The target was an SCP2 domain-containing protein from Actinomycetes.

Target sequence: MASLEQCRAAAEQLAARLRGDPATDKEPPDPDLIAAARVDRTLSCRLTDLGGFLSARLRDGALENITARAGEPPNPRADIRLAMTGDDLLRLADGSLALAAAMASGRVRVNASFKDLLRLRTLL

Starting minibinder sequence: SEDVEDFLEFLREMARAAKGNLELVENLLVELLPNSADKIDDEDDERMFAAAKKFLREIRRRRAEEEAQ

Predicted structure:
């Protein structure tokens, strides 16, 4: 069972991949990934089994201000709102669960525009 | 455009993952449509929204055929 800190760390790993962090020893970021991040969006993710949430901002090619807190998200009108278990967040972050499959099985709930949904798919 | 085609492929992927559960696909689309209606800024948004509505009509048509059998 995932912890709130594990979920926060997974989100930080996604942010690092978007930045092209040298610690990953990877090529420069995929142009499609860069283009997908060239927006300004607030995000929240309820972690339904943990009684907590993640918040972040996707802005200017970066995933910023990642926070993890107990309780409910203070901004109920984030541009991109997600709900899932902590374990499923980890599976999305490591690529073992595809977003389309997660939505189709009811494991992940997403409230976002169609363009933002495509951005999520590209980022994950 | 590429965004519209990417979106259609995402919808097909969802439908495949739903394993023929057309009600699930319809319900997901119905939940998502209002979120995009408020954010139509350009021609690609309009095309995507139209494509989603067309896809939803096709899902509803297929469900009606299955229920009639």

All structures and effects on binding described here were computed rather than measured, and are at best reasonable guesses.

Round 1 combined the binder mutations E13K and S36K. E13, in helix 1, lay against target A100 and formed a salt bridge with target R121, while S36, in helix 2, touched target S113 and F114 and hydrogen-bonded to the latter's backbone. With both mutations, the binder was predicted to hold the target far less firmly. K13 only grazed A100, and K36 found no stable partner. Charge repulsion at R121 and crowding near F114 were both plausible causes, but their effects were not separated.

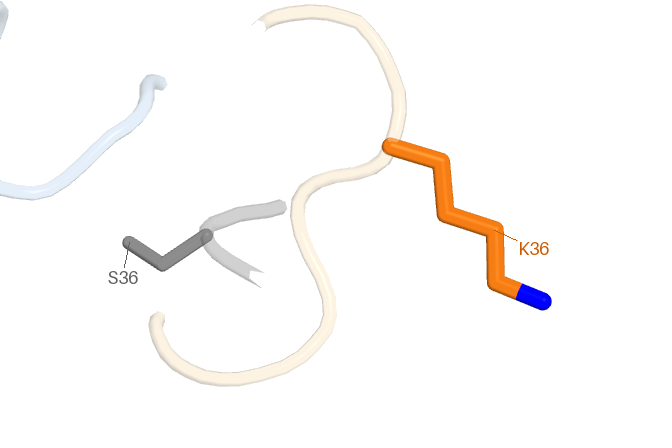
S36K, with the old binder laid onto the new pose, the old side chain gray and the new one orange; target residues, blue in close-ups, are too distant to appear here. Dashes in these pictures mark polar contacts in a single prediction; the text goes by what most predictions agree on, which may be fewer bonds.

Round 2 introduced D3E in helix 1, where the aspartate only brushed target K115 and L118. The computed comparison with the incumbent, still the starting design, was a tie. Glutamate made the same marginal contacts, suggesting that extra length with the same charge offered little.

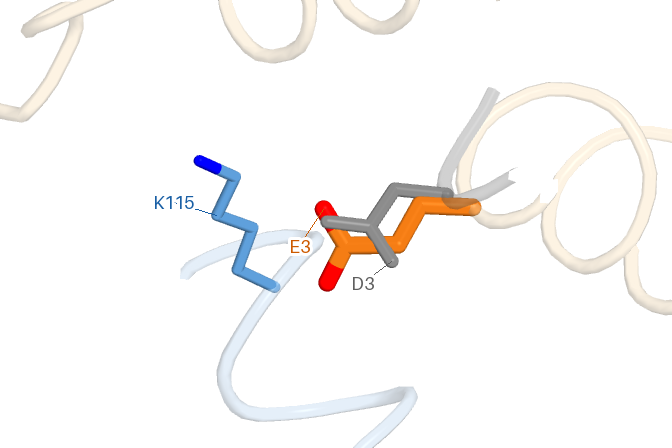
D3E beside target K115.

Round 3 evaluated L28N, replacing a helix 2 leucine that rested on target M103. This binder was expected to bind about as strongly as the incumbent, which was retained. Asparagine stayed against M103 and added a hydrogen bond to its backbone, perhaps compensating for the loss of hydrophobic surface.

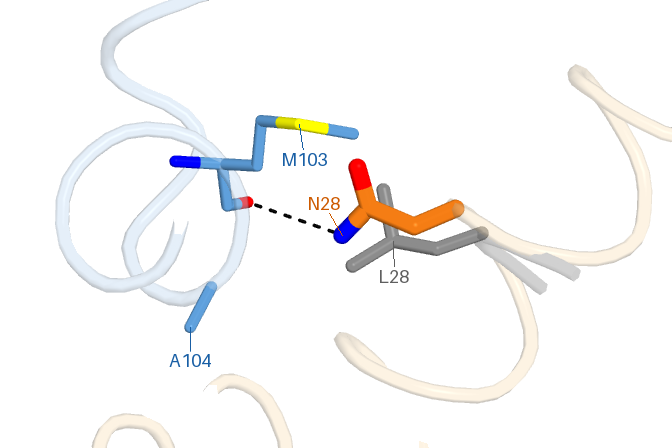
L28N with target M103 and A104.

Round 4 made D45T in helix 3, where the aspartate lay against target K115 and formed a salt bridge with it. Versus the incumbent, the variant was predicted to bind worse. Threonine offered K115 only a hydrogen bond, and binder K39 lost its salt bridge to target D116. A neutral hydroxyl was probably a poor substitute for a carboxylate beside this lysine.

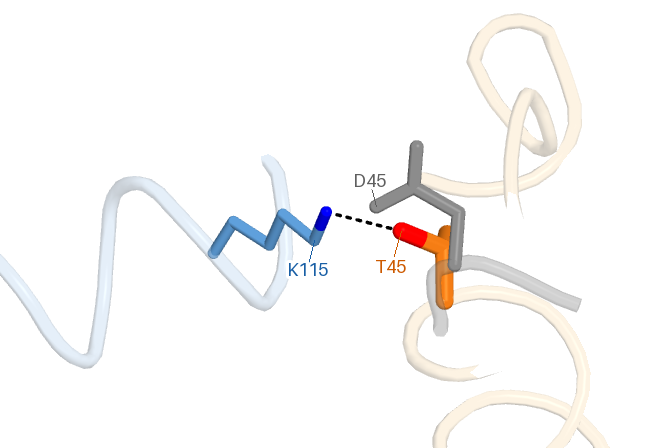
D45T with target K115.

Round 5 paired E31Y in helix 2 with D44Y in helix 3. E31 formed a salt bridge with target R109, whereas D44 scarcely reached target K115. With the two tyrosines, the modelled binder held the target less firmly. The rings settled against R109 and K115, respectively, but the salt bridge to R109 disappeared, as did that between binder K39 and target D116. The aromatic bulk may have been awkward at these charged sites, although neither mutation could be blamed alone.

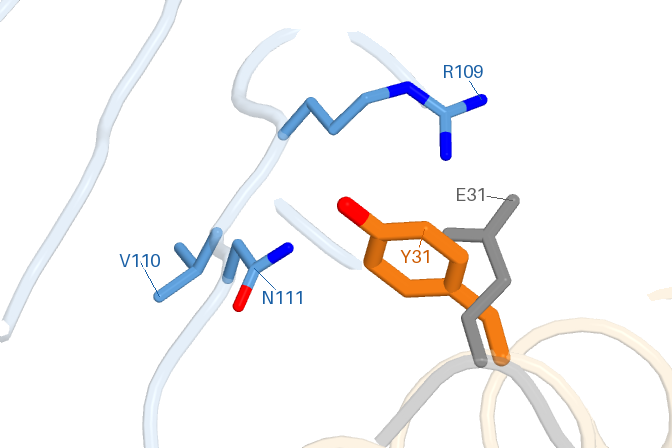
E31Y with target R109, V110 and N111.

Round 6 tested D3V, again replacing the aspartate at the fringe of target K115 and L118. In predicted binding, the advantage went to the variant, which became the incumbent. Valine only skimmed L118, and some contacts elsewhere were lost, so the contacts did not explain the gain. Since glutamate had changed little, removing negative charge near a hydrophobic patch may have helped.

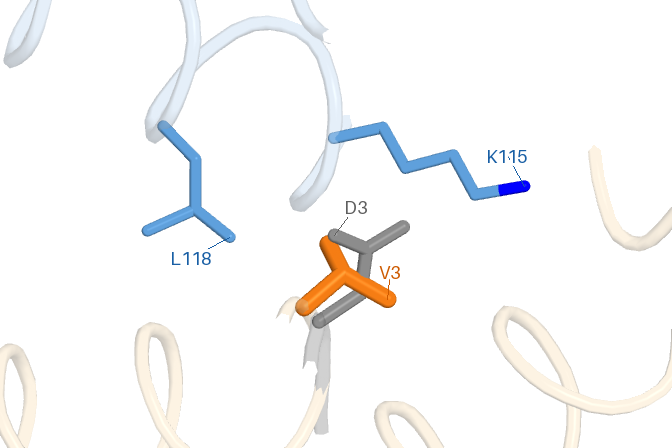
D3V with target K115 and L118.

Round 7 combined F10W in helix 1 with A52G in helix 3. F10 nestled among target L99, A100, M103, L117, L118 and R121, and A52 touched target F114. This binder was computed to bind more weakly than the incumbent. Tryptophan lost contact with L99 and A100, glycine hardly reached F114, and binder S36 lost its hydrogen bond to the F114 backbone. The larger ring may have fitted poorly, or glycine may have loosened the helix and its packing.

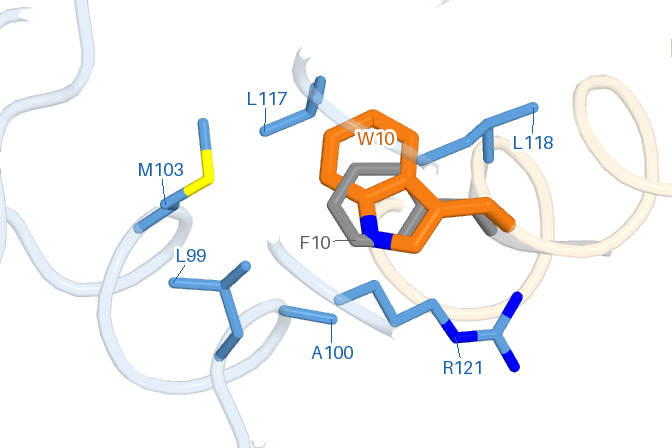
F10W among target L99, A100, M103, L117, L118 and R121.

Round 8 introduced M14I in helix 1, where methionine contacted target A100 and M103. Versus the incumbent, the variant was predicted to bind better, and M14I was carried forward. Isoleucine lay against target A100 and A104, while binder N35 gained a hydrogen bond to target N111. A compact, less flexible hydrophobic side chain probably suited the surface formed by the two alanines.

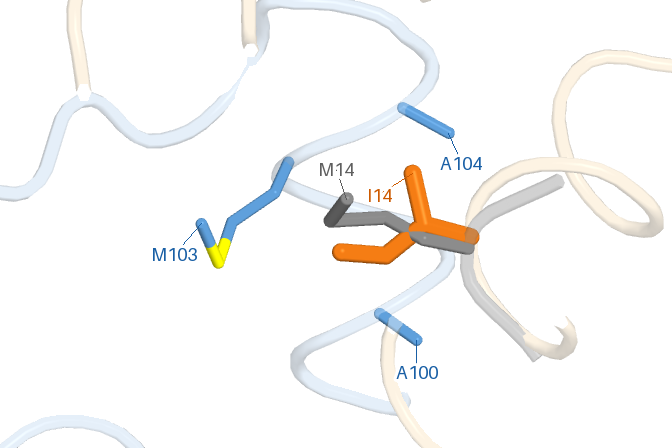
M14I with target A100, M103 and A104.

Round 9 paired S36A with D44E. In the incumbent, S36 rested on target F114, and D44 made only glancing contact with target K115. With these mutations, the binder was expected to hold the target more firmly, and both were kept. Alanine preserved the F114 contact, while glutamate lay along K115 and formed a salt bridge with it. Either a small nonpolar group beside the ring or a longer reach toward the lysine could have accounted for the gain.

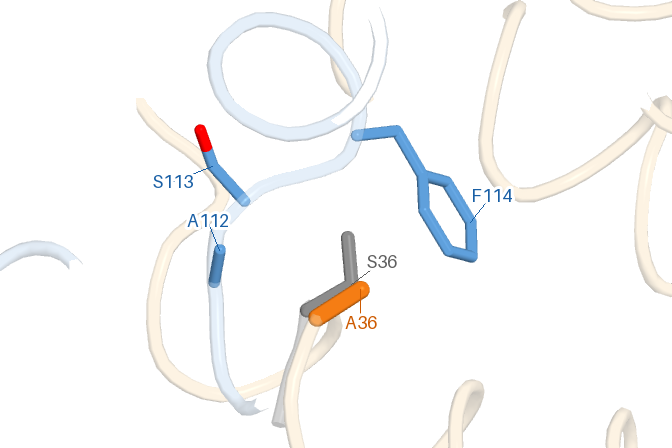
S36A with target A112, S113 and F114.

Round 10 made E31Q and N35I in helix 2. E31 paired with the charge of target R109, and N35 touched and hydrogen-bonded to target N111. Modelled binding came out roughly level, and the incumbent stayed. Glutamine had no lasting target contact, isoleucine touched N111 without the hydrogen bond, and binder K39 also lost its hydrogen bond to N111. These polar interactions appeared to contribute little overall, unless the mutations offset each other.

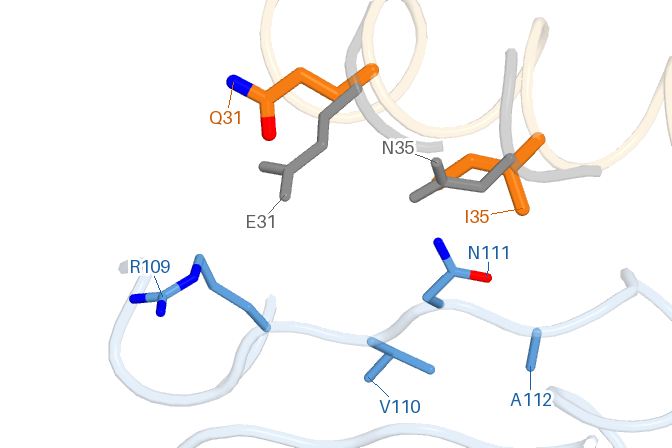
N35I and E31Q with target R109, V110, N111 and A112.

Round 11 evaluated F7L in helix 1, where phenylalanine contacted target F114 and L118. This binder was predicted to bind about as strongly as the incumbent and was not adopted. Leucine kept only the F114 contact, while binder D6 came against L118. A somewhat smaller hydrophobic residue seemed sufficient.

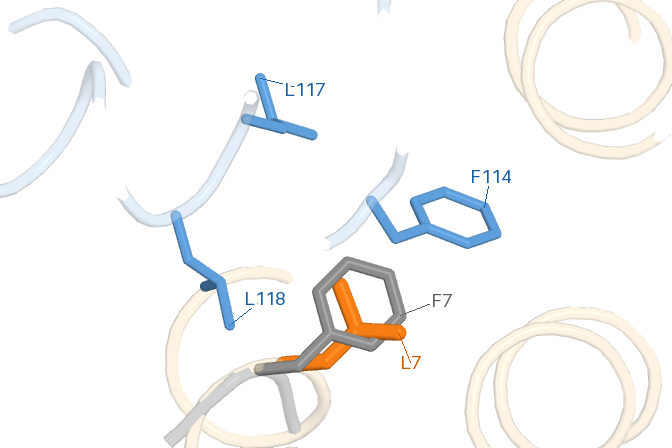
F7L with target F114, L117 and L118.

Round 12 tested F7M at the same site against target F114 and L118. Versus the incumbent, the variant was computed to bind about equally well, so F7 remained. Methionine touched F114, binder D6 again met L118, and binder I14 reached target M103. The result supported the view that position 7 did not require an aromatic ring.

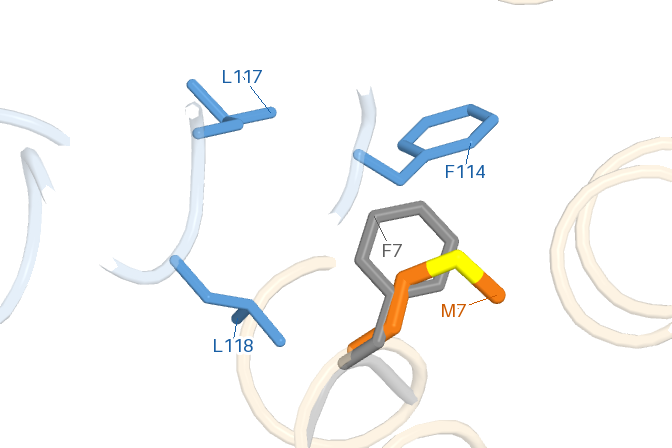
F7M with target F114, L117 and L118.

Round 13 introduced F7W, enlarging the ring that touched target F114 and L118. With tryptophan, the modelled binder held the target about as firmly, leaving the incumbent in place. The new ring kept both contacts and extended to target L117. The site apparently had room for extra bulk but did not reward it.

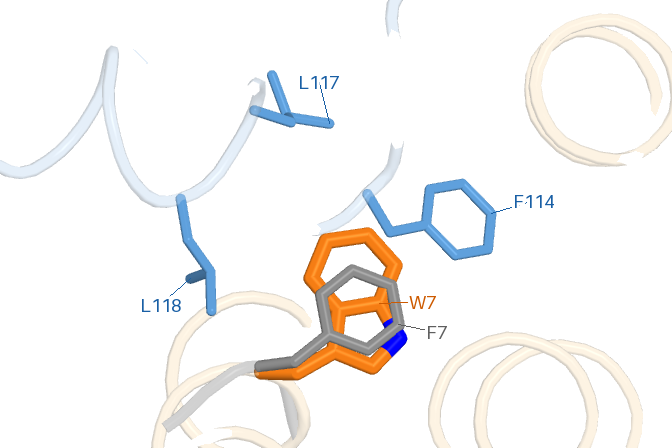
F7W with target F114, L117 and L118.

Round 14 made E44Q, neutralizing the glutamate that lay along target K115 in a salt bridge. The predicted result against the incumbent was a tie, and E44 was retained. Glutamine stayed against K115 without the charge pairing. That salt bridge therefore seemed dispensable, possibly because binder D42 and D45 already paired with the same lysine.

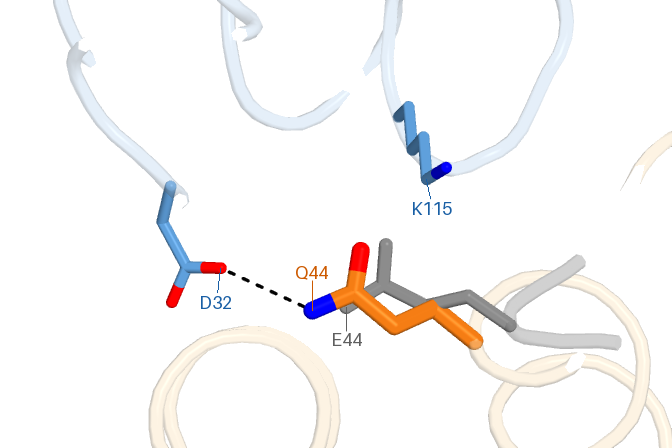
E44Q with target D32 and K115.

Round 15 evaluated F10N, replacing the ring seated among target L99, A100, M103, L117, L118 and R121. This binder was expected to bind far more weakly than the incumbent. It could not be placed reliably on the target, so no new contacts could be assigned. A small polar amide presumably could not fill the largely hydrophobic pocket that anchored the interface.

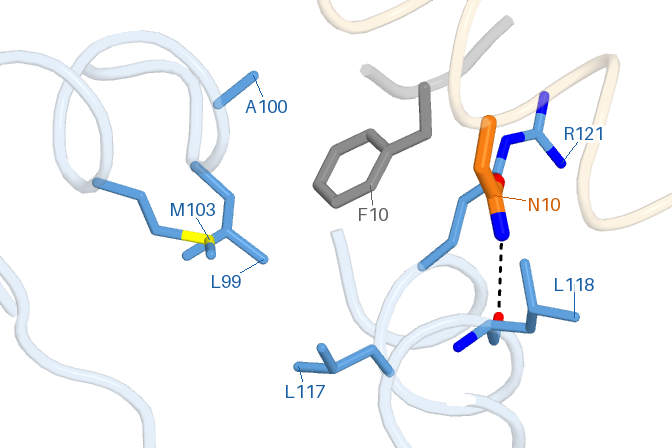
F10N with target L99, A100, M103, L117, L118 and R121.

Round 16 tested F7A, returning to the phenylalanine against target F114 and L118. Versus the incumbent, the variant was predicted to bind worse. Alanine lost F114 and only grazed L118, and binder D45 lost its salt bridge to target K115. Given that leucine, methionine and tryptophan were tolerated, the position seemed to need more hydrophobic bulk than a methyl group supplied.

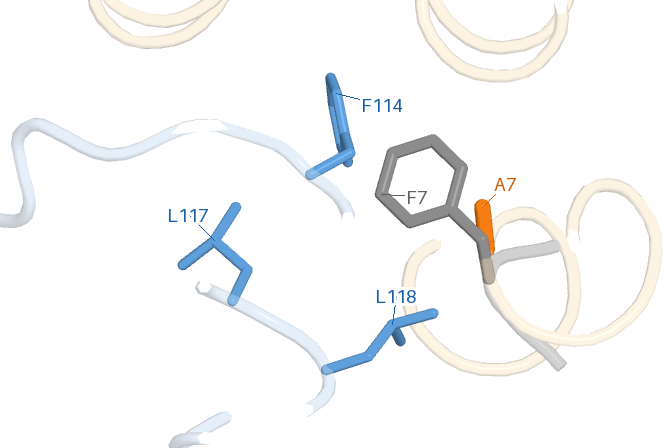
F7A with target F114, L117 and L118.

Round 17 introduced E31S at the glutamate paired with target R109. With serine, the binder was computed to hold the target about as firmly, and the incumbent stood. Serine made no persistent target contact. The salt bridge thus appeared optional, and its loss alone was unlikely to explain the result with two tyrosines in round 5.

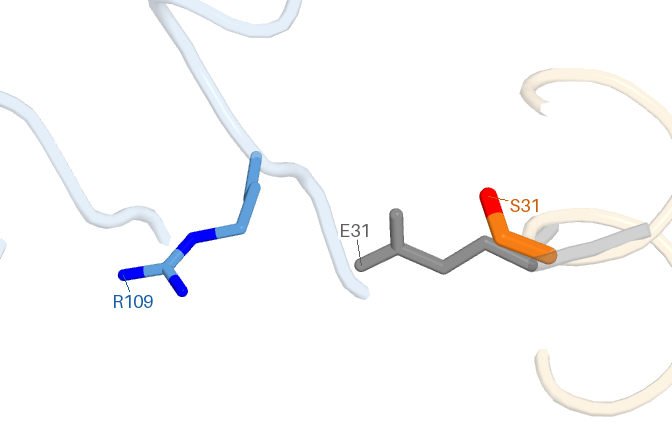
E31S with target R109.

The best design overall emerged in round 9 and carried D3V, M14I, S36A and D44E. It was predicted to bind far better than the starting design, and its interface was modelled with confidence.

Final minibinder sequence: SEVVEDFLEFLREIARAAKGNLELVENLLVELLPNAADKIDDEEDERMFAAAKKFLREIRRRRAEEEAQ

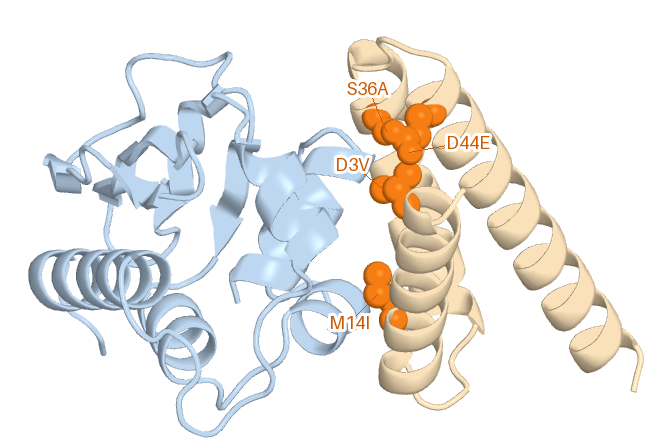
The whole final complex, with the target pale blue, the binder pale orange and the side chains that differ from the start shown as orange spheres.

The predictions favored a binder built around hydrophobic contacts, with F10 in the pocket lined by target L99, A100, M103, L117, L118 and R121. Around it, they favored isoleucine at position 14 against target A100 and A104, and a medium or large hydrophobic residue at position 7 against target F114. Valine was preferred to an acidic residue at peripheral position 3. Alanine at 36, beside target F114, and glutamate at 44, beside target K115, were favored as a pair, although glutamine served about equally at 44. Among the charges, binder D45 opposite target K115 had the clearest support, whereas the charge at position 31 was dispensable.

The predictions argued against a small polar residue at binder position 10, alanine at 7 and threonine at 45. They also disfavored three combinations whose members were not tested singly: lysines at 13 and 36, tyrosines at 31 and 44, and tryptophan at 10 with glycine at 52.